# Fitting a minibinder to holo-[acyl-carrier-protein] synthase

A leucine on a loop marks one edge of this site on holo-[acyl-carrier-protein] synthase from Actinomycetota. Beside it lies a patch of phenylalanines and methionines, bordered by arginines. The starting binder was a 68-residue helical protein that laid its second helix across that patch.

Target: MIRGIGVDAVDIERFRTSLGRTPSMRGRLFTEQELADVAEQVDQVRSLAARFAAREAVMKAMGLGLGAFGFHEVWVSRSTSGAPLLHVTGRAAELAVDRGITSWHLSLTHTDLVAIAYVVAE

Starting binder: DEEEDLSEEAKEVIKYFAEEFKRRDERGEFEDEEDREEDMKFYIALAALIGNIDPDKAERYFKKLVNQ

Backbone model:
């Protein structure tokens, strides 16, 4: 049973500008694992923008507002096949349990202009 | 005036983070001025990302709210 759906789109060039102006943002928004997972990419910004969008999509899927959970409580890893996997922990996991959510599904994509995350909570 | 380009939704996002910054400032949660400035930059950048707002416009409006 679907408990919620969230989608979010992030402007890649605005995201690049923000990361460039505020270097500490990388560590404040992303886990060390996420930063390591994208380290070898020619343009990391697209991948990081998609991971930020995933956080926003999770928030929308649960019907939550700003500040409901920390940025490191929701993060994305890669499976052995390269597919993105969503991790929901801490306060975000508690809120998910309260809503009867037992599993998460994630899809990420981007164009040259936008990064998109689509999330289904079950 | 100079805020005319910002939607009401954008203003609310910026306001949320400006109020959080002011609350921490009033509680003395910053160690020194450098720490305060770095956190201000972070809140502005975050507001711009979440609100899909031009970073320069977000900075100007944020600073206006903080200085009220």
């Amino acid at each position: 049973m679907i408990r919620g759906i969230g989608v979010d789109a992030v402007d890649i060039e605005r995201f690049r500008t923000s990361l460039g102006r505020t270097p500490s943002m990388r560590g404040r928004l992303f886990t060390e694992q996420e930063l390591a997972d994208v380290a070898e990419q020619v343009d990391q910004v697209r991948s990081l923008a998609a991971r930020f969008a995933a956080r926003e999509a999770v928030m929308k899927a649960m019907g939550l507002g700003l500040g409901a959970f920390g940025f490191h409580e929701v993060w994305v890893s890669r499976s052995t096949s390269g597919a993105p996997l969503l991790h929901v922990t801490g306060r975000a996991a508690e809120l998910a349990v309260d809503r009867g959510i037992t599993s998460w599904h994630l899809s990420l994509t981007h164009t040259d202009l936008v990064a998109i995350a689509y999330v289904v909570a079950e | 005036d100079e805020e005319e380009d910002l939607s009401e939704e954008a203003k609310e996002v910026i306001k949320y983070f400006a109020e959080e910054f002011k609350r921490r400032d009033e509680r003395g949660e910053f160690e020194d001025e450098e720490d305060r400035e770095e956190d201000m930059k972070f809140y502005i950048a975050l507001a711009a990302l979440i609100g899909n707002i031009d970073p320069d416009k977000a900075e100007r409006y944020f600073k206006k709210l903080v200085n009220q």

Every structure here, and every shift in binding, was a computational prediction that no measurement confirmed. A script chose the changes and applied them to the template, meaning the leading design at the time. Changes came in groups, so explanations for any single one are inferences.

## The second helix and the hydrophobic patch

The first design, L49V/I50G, weakened the modelled interaction. In the middle of the binder's second helix, valine kept the target's F15, M25 and F52 but lost S18, while glycine only grazed the target's F52 and L66, which isoleucine had rested against. Both changes removed nonpolar surface, probably leaving the patch less well covered.

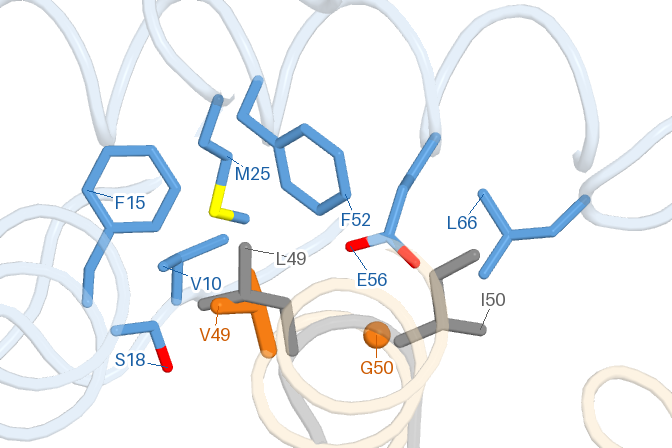
L49V/I50G near target F15, S18, M25, F52 and L66, with old side chains gray, new ones orange and target residues blue. Here and below, any dashes link polar atoms that lie close in one sampled model; a bond that most other predictions lack is treated as absent in the text.

With A45F/D54E, the binder was less likely to bind, by the model. Alanine had touched the target's M25, and phenylalanine also reached S18, L19 and L29. However, binder L49 lost the target's M25, and binder N52 its backbone hydrogen bond to R14, suggesting that the ring crowded the helix. Loop position 54 stayed marginal.

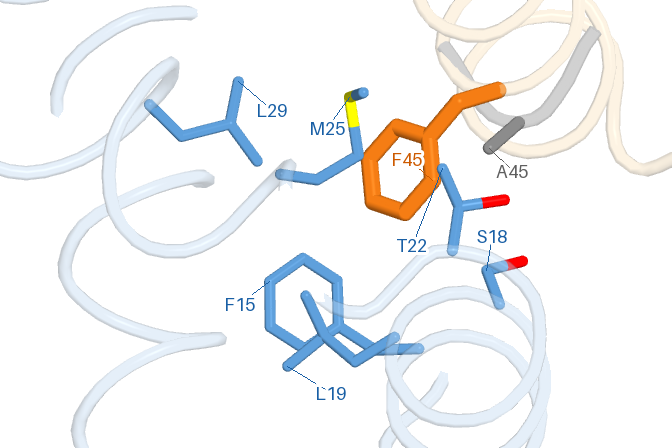
A45F beside target S18, L19, M25 and L29.

K41N/I50M made the modelled interaction stronger and became the template. Position 41 only brushed the target's T22, before and after. Methionine kept isoleucine's contacts with the target's F52 and L66 and added M59 and F71. Its long, flexible chain plausibly suited this recess, though the two changes were not separated.

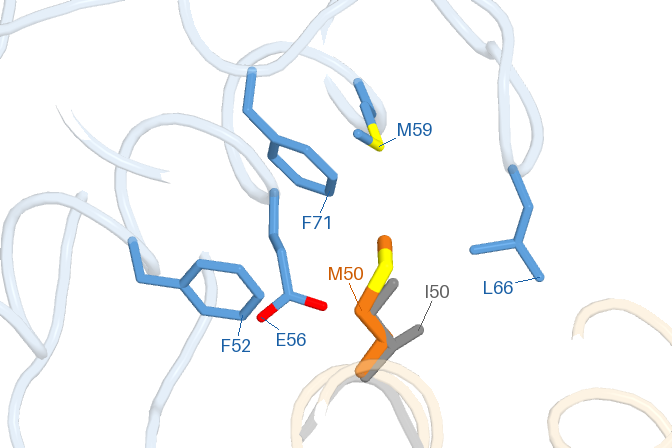
I50M among target F52, M59, L66 and F71.

F17Y/F42L/L46F left the design far less likely to bind, by the model. On the first helix, tyrosine nearly lost the target's L66. On the second, leucine at 42 exchanged the target's L29 for T22, and phenylalanine at 46 gave up F52 while gaining M25 and L29. The new side chains remained largely hydrophobic, so shape may have been the problem.

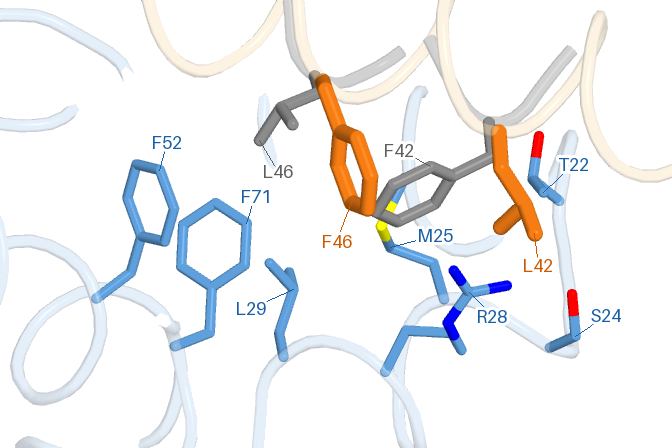
F42L/L46F near target T22, M25, L29, F52 and F71.

## The rim of the site

A48L/D54W/P55W greatly weakened the modelled interaction. Leucine reached the target's R14, tryptophan at 54 hardly met the target, and tryptophan at 55, on the third helix, lay against R21 where proline had touched T17. Binder D56 lost its salt bridge to the target's R21, and binder N52 its backbone bond to R14. The added bulk may have displaced these polar partners.

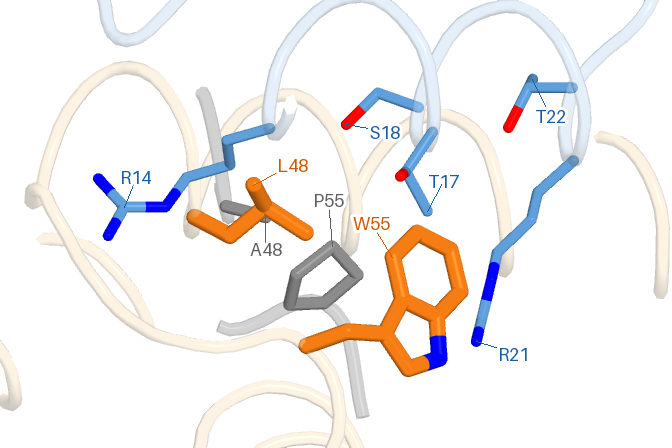
P55W/A48L near target R14, T17, S18 and R21.

After F17I/E38M, the modelled interaction was again much weaker. Isoleucine still touched the target's L66, but methionine could not replace glutamate's hydrogen bond to the target's S24 and found no lasting partner. Binder M50 also slipped away from the target's M59.

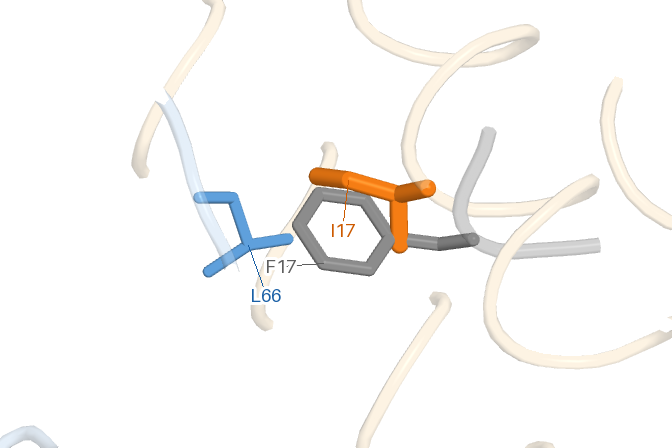
F17I beside target L66.

The design carrying D39N/A45G/L49I was more likely to bind, by the model, and took over as the template. Asparagine turned a salt bridge with the target's R28 into a hydrogen bond. Glycine gave up the target's M25 but made a backbone hydrogen bond to S18, while isoleucine kept F15, S18 and F52 and released M25.

New backbone bonds also joined binder E38 and N41 to the target's S24 and T22, and binder I53 replaced N52 as R14's partner. Removing the side chain at 45 may have let the helix sit closer, although no design isolated that change.

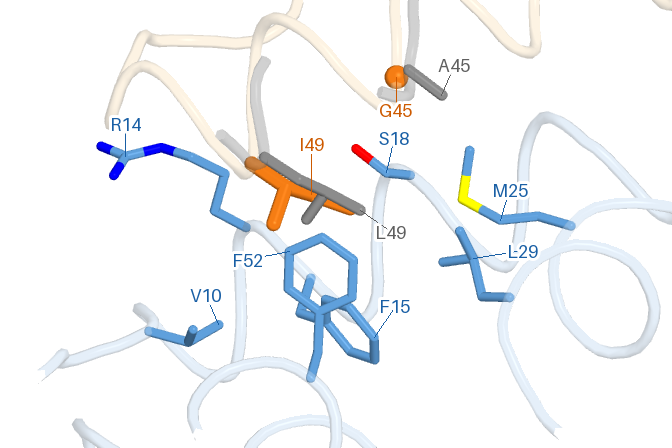
L49I/A45G near target F15, S18, M25 and F52.

## The core and its polar neighbours

M50G/I53T made the modelled interaction far weaker. Threonine preserved the loop's backbone bond to the target's R14. Glycine, however, abandoned the target's F52 and M59 and only skimmed E56 and L66, and binder Y16 lost L66 too. As in the first design, emptying position 50 probably left a cavity.

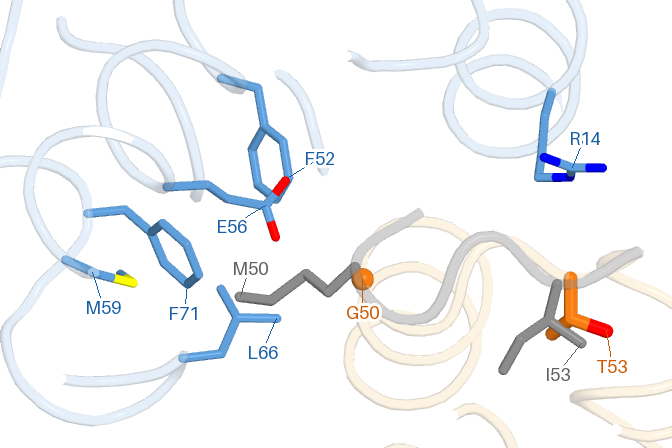
M50G/I53T with target R14, F52, E56, M59 and L66.

By the model, F17Y/L46Y was much less likely to bind. Tyrosine at 17 again made only glancing contact with the target's L66. Tyrosine at 46 kept the target's F52 and F71 and added L29, so lost contacts could not explain a cost there. Both aromatics tried at 46 may simply have been too large for leucine's space.

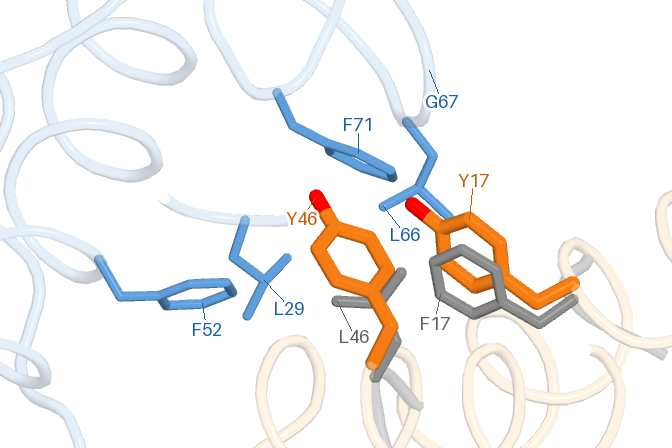
L46Y/F17Y near target L29, F52, L66 and F71.

The modelled interaction weakened sharply with E38A/F42M/A48D. Aspartate gained a salt bridge to the target's R14 and hydrogen bonds to R14 and S18. But alanine surrendered glutamate's bonds to the target's S24, and methionine left M25 and L29, touching T22 and R28. The new polar contacts apparently could not offset those losses.

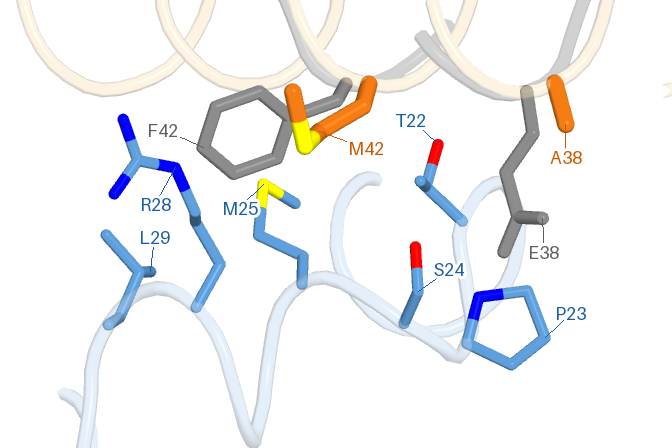
F42M/E38A beside target T22, S24, M25, R28 and L29.

N39P/N41K was less likely to bind, by the model. Lysine kept the backbone bond to the target's T22 and leaned on it as well. Proline lost asparagine's hydrogen bond to the target's R28 and, lacking a backbone NH, may have disturbed the helix. Binder E38 gained a salt bridge to R28 but lost its bond to the backbone of the target's S24.

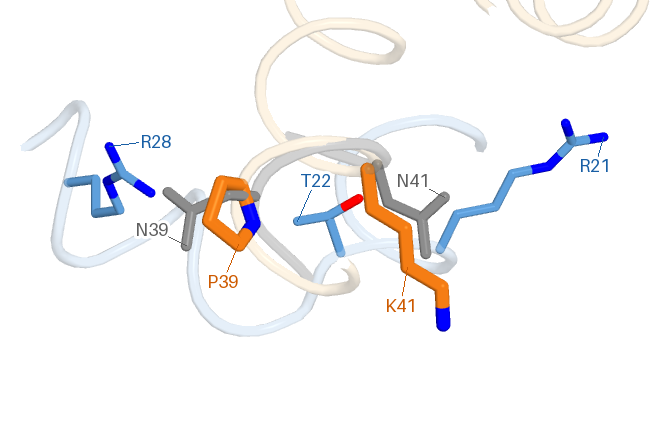
N41K/N39P near target R21, T22 and R28.

For F17M/F42M, the modelled interaction became much weaker. Methionine at 17 lost the target's L66. At 42, methionine kept the target's M25 and R28 and gained T22 and S24, but missed L29. Binder E38 and N39 also lost their hydrogen bonds, hinting that the ring at 42 had helped position its neighbours.

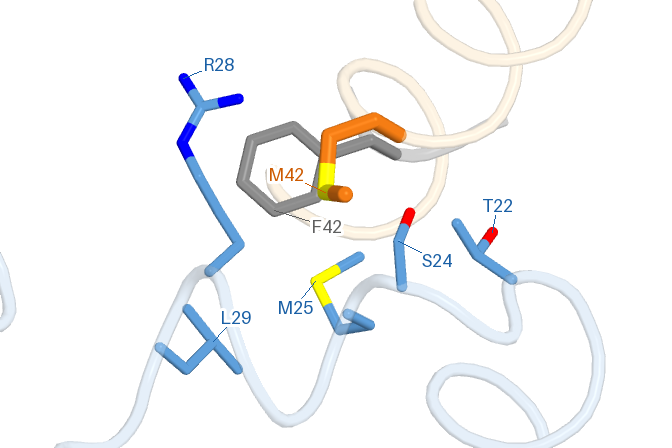
F42M among target T22, S24, M25, R28 and L29.

## Contacts along the flanks

Y16T/G45N/N52M lowered the likelihood of binding, by the model. Threonine scarcely reached the target's L66, where tyrosine had rested, and position 52 stayed peripheral. Asparagine at 45 replaced glycine's backbone bond to the target's S18 with hydrogen bonds to R21 and T22. Meanwhile, the backbone bonds linking binder E38 and N41 to the target's S24 and T22 disappeared, consistent with the helix being nudged aside.

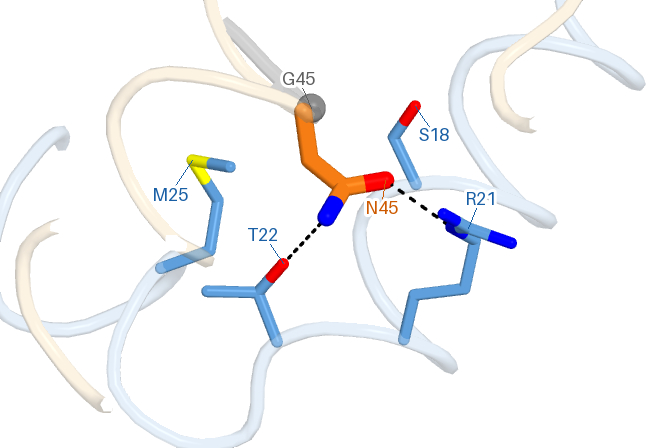
G45N beside target S18, R21 and T22.

F42L/E59Y weakened the modelled interaction by a wide margin. Leucine held the target's M25 and R28 but again fell short of L29, and binder E38 lost its bonds to the target's S24. Tyrosine at 59 made no lasting contact, though glutamate had only brushed the target's R21 in this template, so position 42 was the likelier cause.

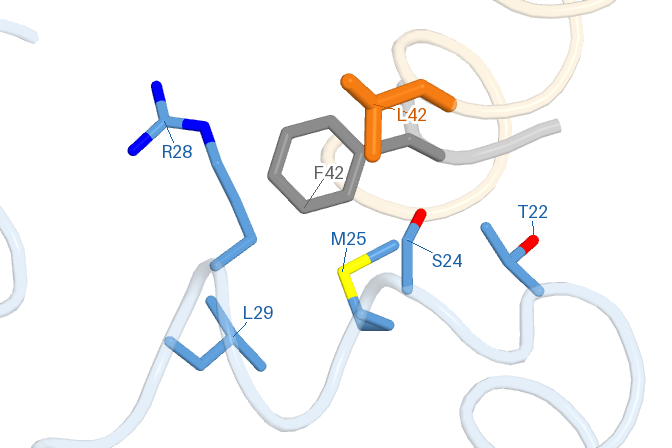
F42L near target S24, M25, R28 and L29.

With V13Q/Y16L/E59K, the modelled interaction got weaker. Position 13 stayed clear of the target, leucine lost tyrosine's contact with the target's L66, and lysine drifted from R21. Losing the ring and putting a positive charge near an arginine were both plausible costs.

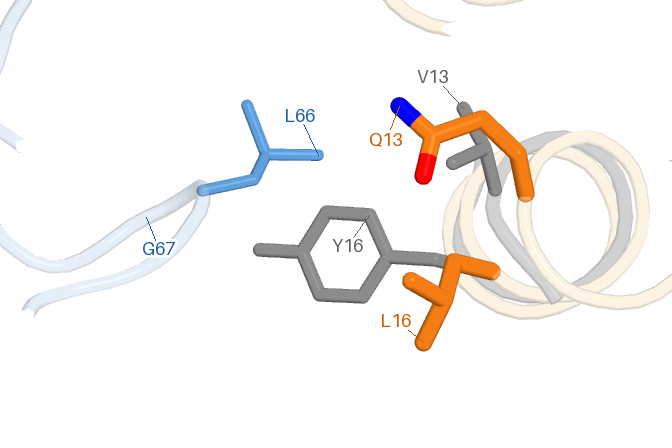
Y16L/V13Q beside target L66 and G67.

V13M/G45T/N52Q was also less likely to bind, by the model. Methionine newly reached the target's L66, glutamine made a backbone bond to R14, and threonine touched S18 and M25 and hydrogen-bonded to T22. Yet the backbone bonds involving binder E38, N41 and G45 were gone, and binder F42 lost the target's L29. Again, a side chain at 45 seemed to disturb the fit.

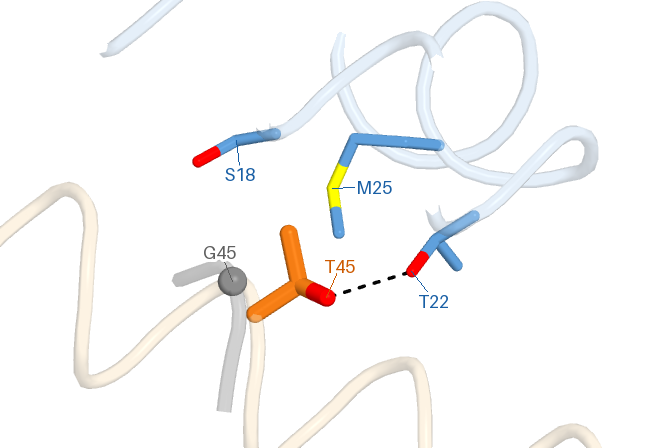
G45T against target S18, T22 and M25.

E38T/F42H produced a far weaker modelled interaction. The shorter threonine lost the target's S24. Histidine hydrogen-bonded to the target's S24 and R28 but left M25 and L29, suggesting that a polar ring could not do phenylalanine's hydrophobic job.

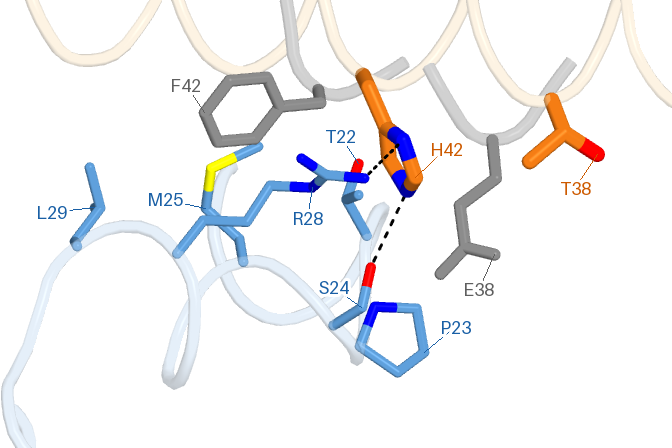
F42H/E38T near target S24, M25, R28 and L29.

A48S/P55L strengthened the modelled interaction and became the template. Serine, like alanine, only grazed the target's R14 and S18. Proline had touched the target's R14 and T17, whereas leucine lay against T17 and R21, perhaps covering the arginine's nonpolar stem without tryptophan's bulk. Binder E38 gained a salt bridge to the target's R28 and binder L46 reached M25, although the backbone bonds to S24 and T22 were lost.

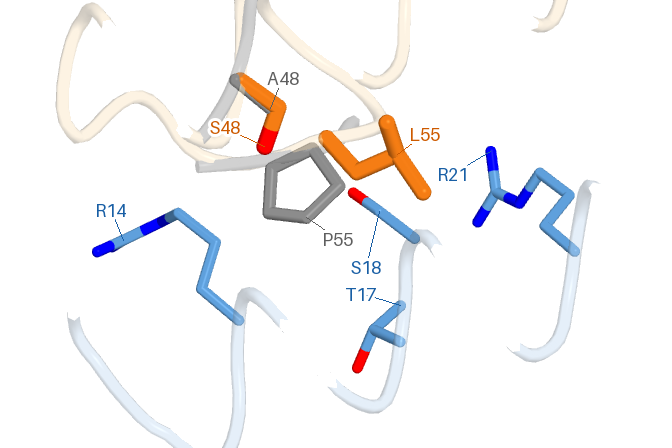
P55L/A48S beside target R14, T17, S18 and R21.

## The whole interface

That design was the best overall, carrying D39N/K41N/A45G/A48S/L49I/I50M/P55L. By the model, it was far more likely to bind than the starting binder, and its interface was predicted with confidence.

Final binder: DEEEDLSEEAKEVIKYFAEEFKRRDERGEFEDEEDREENMNFYIGLASIMGNIDLDKAERYFKKLVNQ

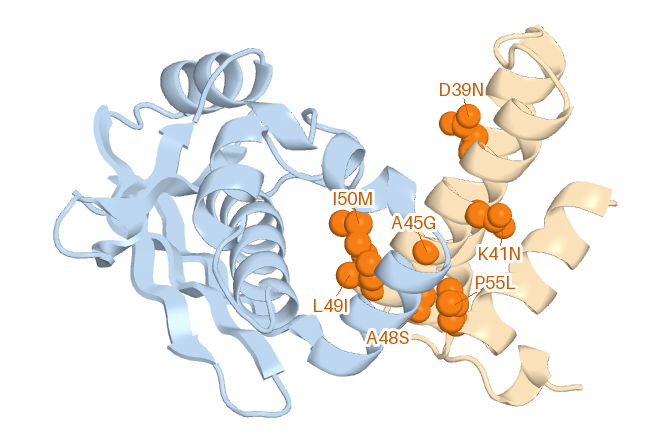
The final complex, with the target pale blue, the binder pale orange and side chains that differ from the start as orange spheres.

The predictions favored a closely fitted hydrophobic face on the second helix: phenylalanine at 42 over the target's M25, R28 and L29, leucine at 46 against F52 and F71, isoleucine at 49 beside F15, and methionine at 50 reaching M59. Glycine was preferred at 45, a small residue at 48 and leucine at 55, with the first helix's Y16 and F17 against the target's L66.

Around that core, they favored polar partners: binder E38 and N39 for the target's S24 and R28, the loop at 52 and 53 for R14, and binder D56 and E59 for R21. They argued against replacing the binder's F42, F17, Y16 or E38, emptying position 50, placing aromatics at 46, adding bulk at 45, or trading hydrophobic fit for extra hydrogen bonds.